User: The target is the nitrite reductase (NADH) small subunit from Actinomycetota: MTRWTVVCRYDDLIPERGVAALVDGEAVAVFRTHDGVLHALSNTDPFSEASVLSRGIVGDRDGAPTVASPIYKQRFDLRTGTCLDDPDVAVARYPVRVTDGIVEVGGA

The starting nanobody, numbered sequentially along its chain, is: QLQLVESGGGLVQAGGSMRLSCAASGSILDGPVGWHRQAPGKQRELVAAIDSGLILEDDSVKGRFTISRDNTKNTVYLQMNSLKVEDTAVYYCARPREGNGRLLYWGQGTQVTVSS

Modelled complex:
């Protein structure tokens, strides 16, 4: 059973930027890409062990959306959570939805 | 090839100040550098990081610790002011390996002990 946590209004999200939210005690980064699609990943950067991915730089790799950690710059695929710089590393993905203009993130 | 050496640690009273240095040998210390710490029985945590003048600081040290880089000395510093007993830890500097940054280079660490 998925518990949904309200994060913010969709229109408050800045394209190509992330925000951090607590979802059932876990820090989650929510991103809105330029095409309006939402992605949610663990906010914890496994390389620095810091809760910082929401402050990362959004980019792309061959059309796939990415975020680069602000600490050591490792890149993560926003759709899969997979690290582009180390195939053995990934961050957790979270379900994300918009209901009546409100962004919600599902628990693990 | 690249080696990072931390220095400047030691014993200090609460409320005091201390400056840590992270020096590199074998290559220029350019690009992202972070200071981390590990207190007894706790996981290692980021304290502060610097990349091209952009600075990130953990909230627990904001306003008390300052990271800086001196390119003429190939050194990154962590100035620690208003030290608290909770700041007691081994402090490490780290930076990405050249290339994709898959691995970090870590120093051996320097002990900081803050007494009440």
């Amino acid at each position: 059973m998925t518990r949904w946590t309200v994060v913010c209004r969709y229109d408050d999200l800045i394209p190509e930027r992330g925000v951090a939210a607590l979802v059932d005690g876990e820090a989650v980064a929510v991103f809105r890409t330029h095409d309006g699609v939402l992605h949610a990943l663990s906010n914890t950067d496994p390389f620095s062990e810091a809760s910082v991915l929401s402050r990362g730089i959004v980019g792309d790799r061959d059309g796939a959306p990415t975020v680069a950690s602000p600490i050591y710059k490792q890149r993560f695929d926003l759709r899969t959570g997979t690290c582009l710089d180390d195939p053995d590393v990934a961050v957790a993905r979270y379900p994300v939805r918009v209901t009546d203009g409100i962004v919600e993130v599902g628990g693990a | 090839q690249l080696q990072l050496v931390e220095s400047g640690g030691g014993l200090v009273q609460a409320g005091g100040s201390m400056r840590l240095s992270c020096a590199a040998s074998g290559s220029i210390l350019d690009g992202p550098v972070g200071w981390h710490r590990q207190a007894p029985g706790k996981q290692r945590e980021l304290v502060a990081a610097i990349d091209s003048g952009l600075i990130l600081e953990d909230d627990s040290v904001k306003g008390r610790f300052t990271i800086s880089r001196d390119n003429t000395k190939n050194t990154v510093y962590l100035q620690m002011n208003s030290l608290k007993v909770e700041d007691t830890a081994v402090y490490y500097c780290a930076r990405p390996r050249e290339g994709n940054g898959r691995l970090l280079y870590w120093g051996q660490g320097t002990q900081v002990t803050v007494s009440s």

All structures and substitution effects here are computational predictions, not measurements.

What does D51→F + L54→E + P96→S do to the nanobody?

Advisor: In CDR2, D51 forms a salt bridge with target K73 and L54 has no steady contact, while P96 in CDR3 rests against target Y72. Computed binding goes up, and this design becomes the reference. F51 lies against target P70 and I71, E54 pairs with target R55, and S96 makes no lasting contact. Binder S52 now hydrogen-bonds to target K73. The new packing and charge pair may outweigh the losses, though no single substitution can be credited.

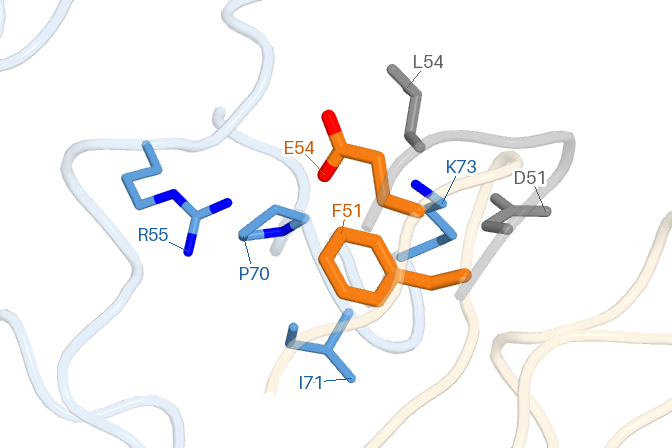
D51→F + L54→E near target R55, P70, I71 and K73, with old side chains gray, new ones orange and target residues blue. Each close-up shows one of several predicted models, with close polar atoms joined by dashes; the text follows the consensus of the predictions, so the two can differ.

User: What about V33→I + G34→A + L104→N?

Advisor: In CDR1, V33 grazes target Y72 and the G34 backbone hydrogen-bonds to it. L104 in CDR3 contacts target F47 and Y72. Computed binding drops sharply, and the nanobody cannot be placed reliably. Polar asparagine may suit those rings poorly, or the larger CDR1 residues may crowd them.

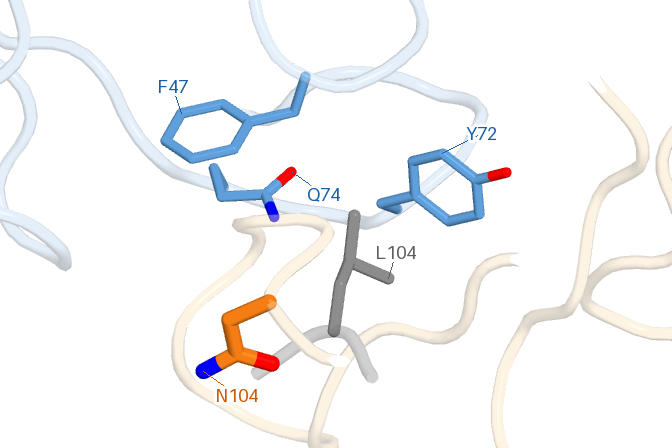
L104→N overlaid on the earlier pose, near target F47, Y72 and Q74.

User: And V33→A + L104→F?

Advisor: Again, V33 brushes target Y72 and L104 meets target F47 and Y72. The pair is predicted to improve binding and is carried forward. A33 stays marginal, F104 contacts both rings, and binder G101 regains a backbone hydrogen bond to target Q74. Aromatic packing is a plausible reason, although A33 may contribute.

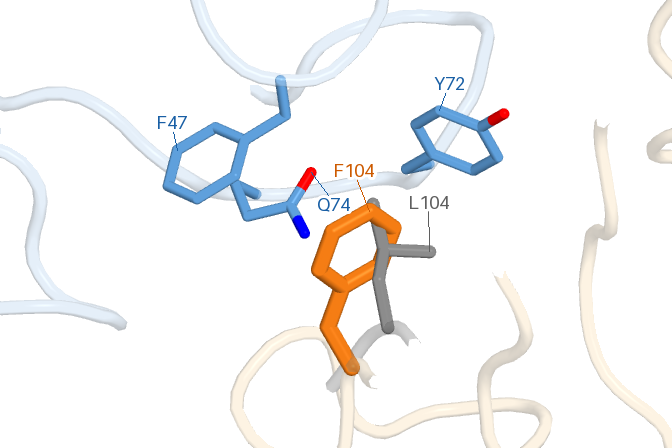
L104→F beside target F47, Y72 and Q74.

User: How does S52→G + G53→D + R102→N fare?

Advisor: S52 hydrogen-bonds to target K73, and G53 has no steady partner. R102 in CDR3 bonds to the target's L84 backbone and lies against its D85, though near its like-charged R61. Computed binding falls steeply. G52 and D53 make no stable contact, while N102 still touches target D85. The lost hydrogen bonds may be responsible.

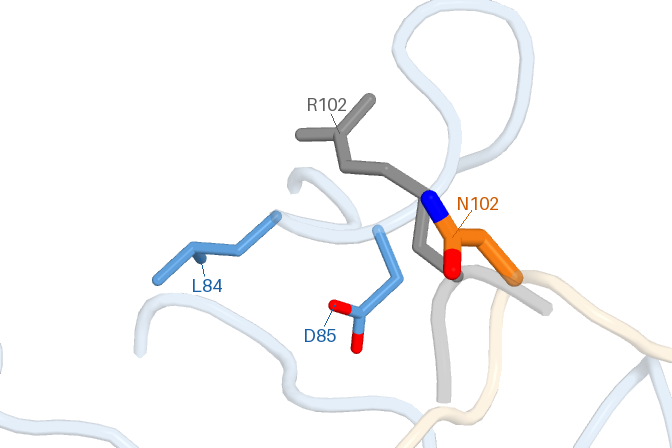
R102→N beside target L84 and D85.

User: What does A49→S do?

Advisor: A49 in CDR2 only skims target I71. The substitution is predicted to impair binding. Serine skims it too, while binder P32 and F51 lose contact with it and L46 gains contact. A hydroxyl may be unwelcome beside this nonpolar side chain.

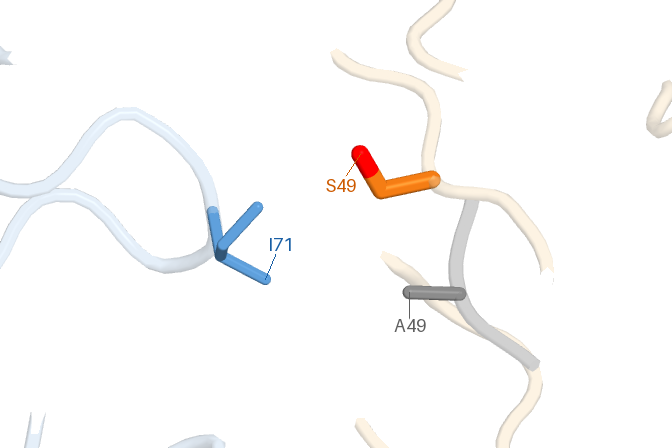
A49→S beside target I71.

User: And G101→D + R102→Y + F104→N?

Advisor: These CDR3 residues engage the target at Q74, at L84 and D85, and at F47 and Y72, respectively. Computed binding goes far down, with no dependable pose. Losing aromatic packing and placing an acid near target D85 could both hurt, but their effects cannot be separated.

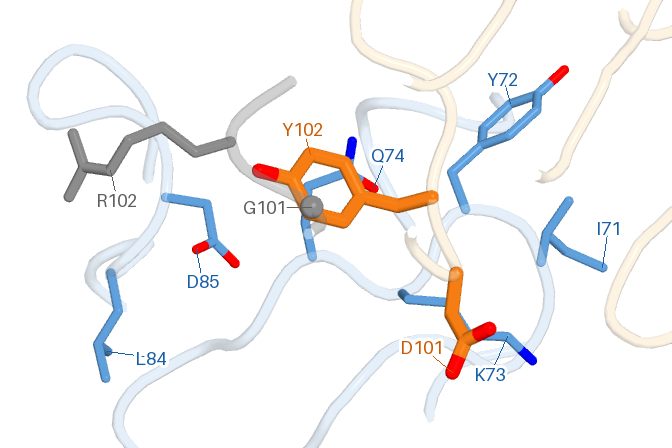
G101→D + R102→Y overlaid on the earlier pose, near target K73, Q74, L84 and D85.

User: What about G101→Y alone?

Advisor: G101 hydrogen-bonds through its backbone to target Q74. Computed binding goes down. Tyrosine keeps that bond and adds contact with target K73 and Q74, but binder P32 and A94 lose packing. Accommodating the ring may shift the rest of the interface.

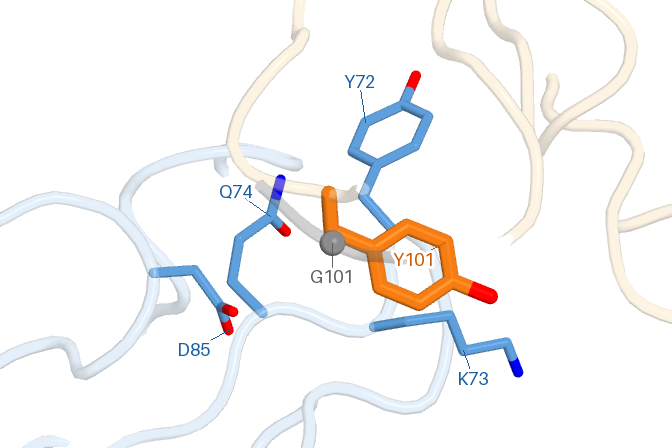
G101→Y among target Y72, K73, Q74 and D85.

User: What happens with G34→N?

Advisor: G34 lightly touches target Y72 in the reference. The substitution is predicted to impair binding severely, and no reliable arrangement emerges. There may be too little room for a side chain beside that ring.

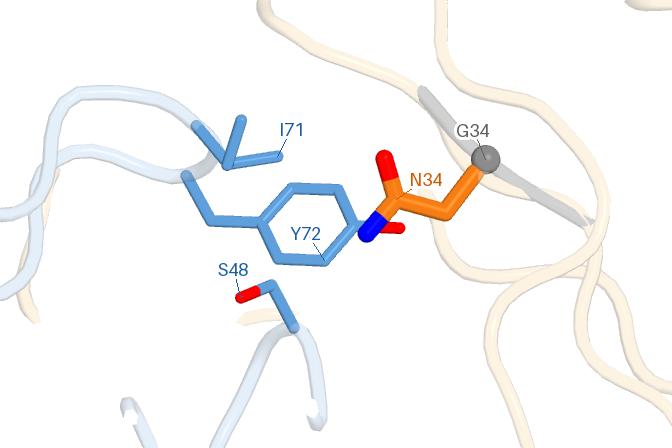
G34→N overlaid on the earlier pose, near target S48, I71 and Y72.

User: And A94→P?

Advisor: A94, at the base of CDR3, sits against target Y72. Computed binding plunges, leaving the pose uncertain. Proline restricts the backbone and removes an amide hydrogen, which could distort the loop's base.

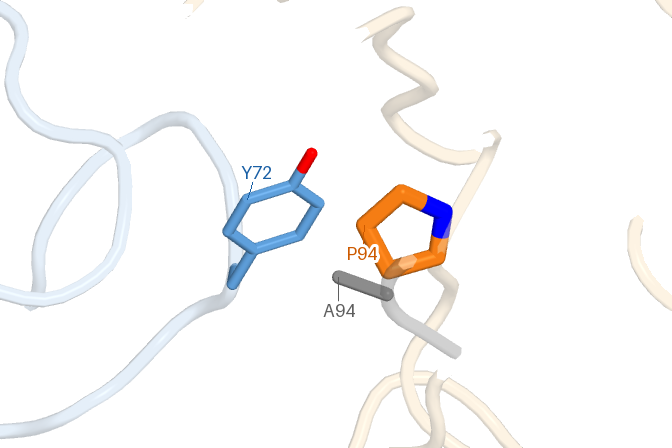
A94→P beside target Y72.

User: How does L56→V fare?

Advisor: L56 in CDR2 grazes target R55 and I71. Computed binding goes up, making this the reference. V56 and binder L46 settle against target I71, while A49 meets target Y72 and F51 moves to target K73. Binder P32 and A94 give up some packing. The shorter, branched side chain may allow a closer fit.

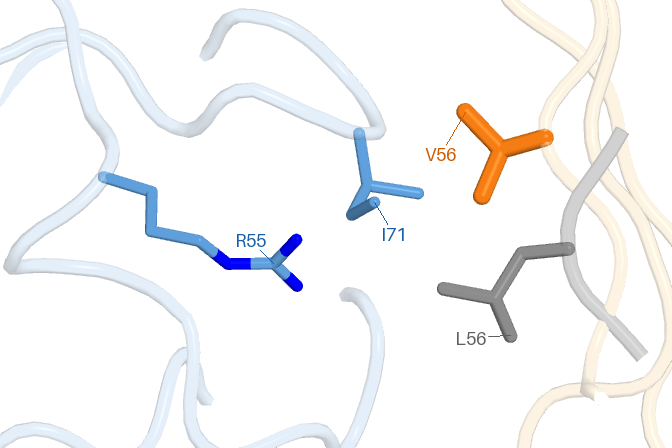
L56→V beside target R55 and I71.

User: What does A49→S do in this reference?

Advisor: A49 now rests against target Y72. Computed binding goes down sharply. Serine loses that contact and merely brushes target I71, and binder W106 leaves target E49. The penalty is larger than before, perhaps because alanine now has a packing role.

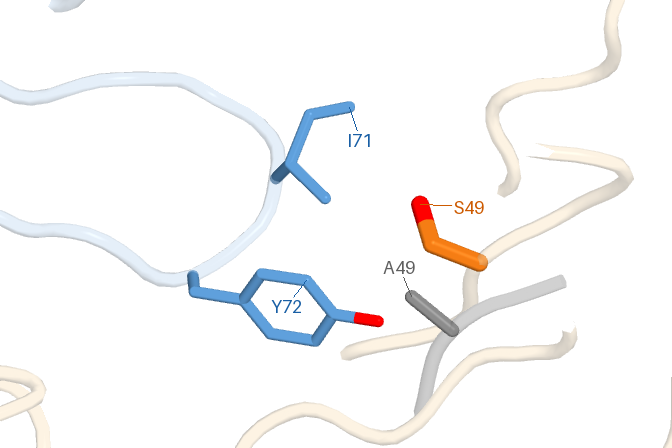
A49→S near target I71 and Y72.

User: And A49→S + G53→D + E98→L?

Advisor: A49 contacts target Y72, while G53 and CDR3's E98 have no steady target partner. The design is predicted to impair binding greatly. S49 only skims target I71, D53 and L98 remain unengaged, and binder G101 loses its bond to target Q74, although R102 reaches target P87. Serine alone is costly, but the others may add to the damage.

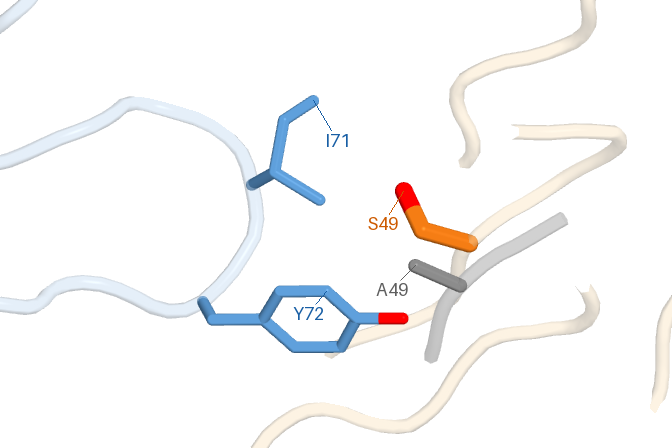
A49→S in the combined design, near target I71 and Y72.

User: What about G101→L + R102→K?

Advisor: G101 bonds to target Q74, and R102 now forms a salt bridge with target D85, despite nearby target R75. Computed binding falls a long way. L101 touches target K73, Q74 and D85 without the backbone bond, and K102 lies against target D86 without the salt bridge. Added packing and a retained positive charge apparently cannot replace those specific interactions.

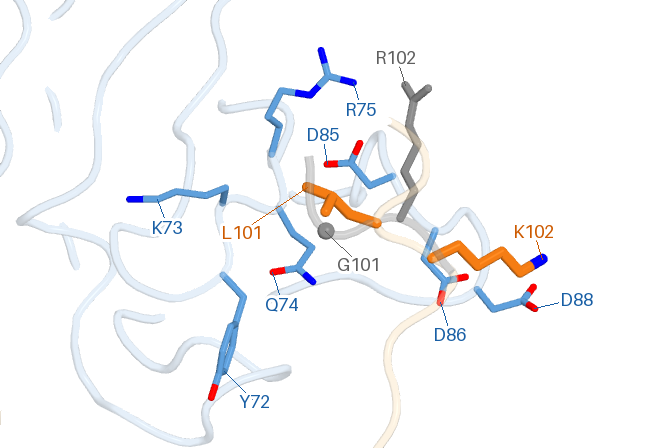
G101→L + R102→K near target K73, Q74, R75, D85 and D86.

User: And A33→V + A94→L + R102→W?

Advisor: Both alanines lightly touch target Y72, and R102 pairs with target D85. Computed binding drops heavily, with no trustworthy placement. Tryptophan cannot form the salt bridge, and extra bulk may crowd target Y72.

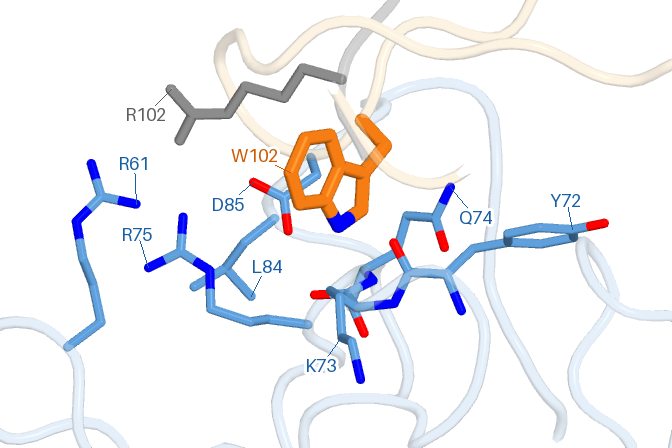
R102→W overlaid on the earlier pose, near target R61, R75, L84 and D85.

User: What does E98→L do alone?

Advisor: E98 makes no steady target contact. The substitution is predicted to impair binding strongly. Leucine makes none either, yet binder A49 loses target Y72 and G101 loses its bond to target Q74. Direct contacts do not explain this, though the glutamate may help shape CDR3.

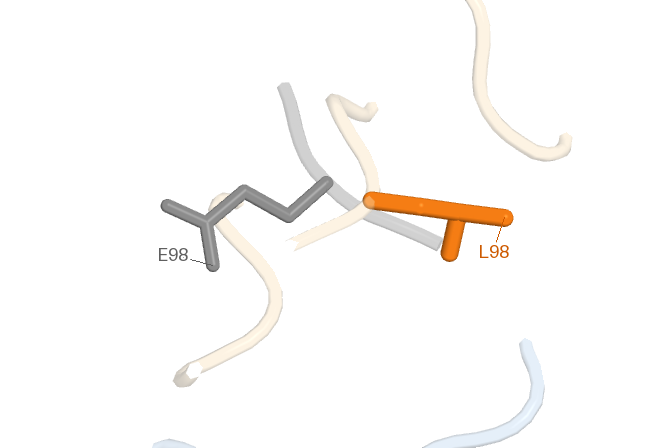
E98→L, with no target residue close enough to draw.

User: And G101→H?

Advisor: G101 supplies the backbone bond to target Q74. Computed binding goes down. Histidine instead bonds to the target's K73 backbone and touches its K73 and D85. Binder A94 gains packing, but A49 and W106 lose theirs. As with tyrosine, a side chain here seems to unsettle contacts elsewhere.

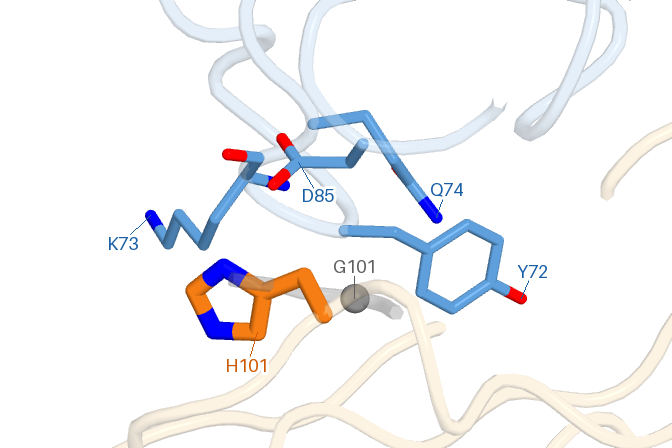
G101→H among target Y72, K73, Q74 and D85.

User: Which design is best overall, and what does this target want?

Advisor: The best carries V33→A + D51→F + L54→E + L56→V + P96→S + L104→F: QLQLVESGGGLVQAGGSMRLSCAASGSILDGPAGWHRQAPGKQRELVAAIFSGEIVEDDSVKGRFTISRDNTKNTVYLQMNSLKVEDTAVYYCARSREGNGRLFYWGQGTQVTVSS

Its computed binding is far above the starting design's, with moderate confidence in the predicted interface.

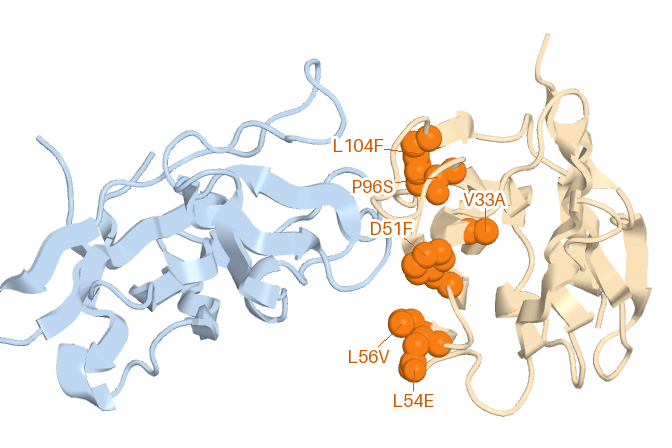
The final complex, with the target pale blue, the binder pale orange and side chains that differ from the start as orange spheres.

The predictions favor nonpolar packing around target F47, I71, Y72 and K73. The binder supplies it with aromatic F104 and F51, compact A49 and V56, and P32 and L46. Framework H36 hydrogen-bonds to target E49 and Y72, while R44 and W106 also engage target E49, though these framework positions are untested. In CDR3, the predictions prefer glycine at 101, bonded to target Q74, and arginine at 102, paired with target D85, although R102 is never changed alone.

They also favor keeping binder E98 despite its lack of target contact, and avoiding serine at 49, asparagine at 34, proline at 94 and bulky residues at 101. Asparagine at 104 looks unfavorable too, but that evidence comes only from combined substitutions.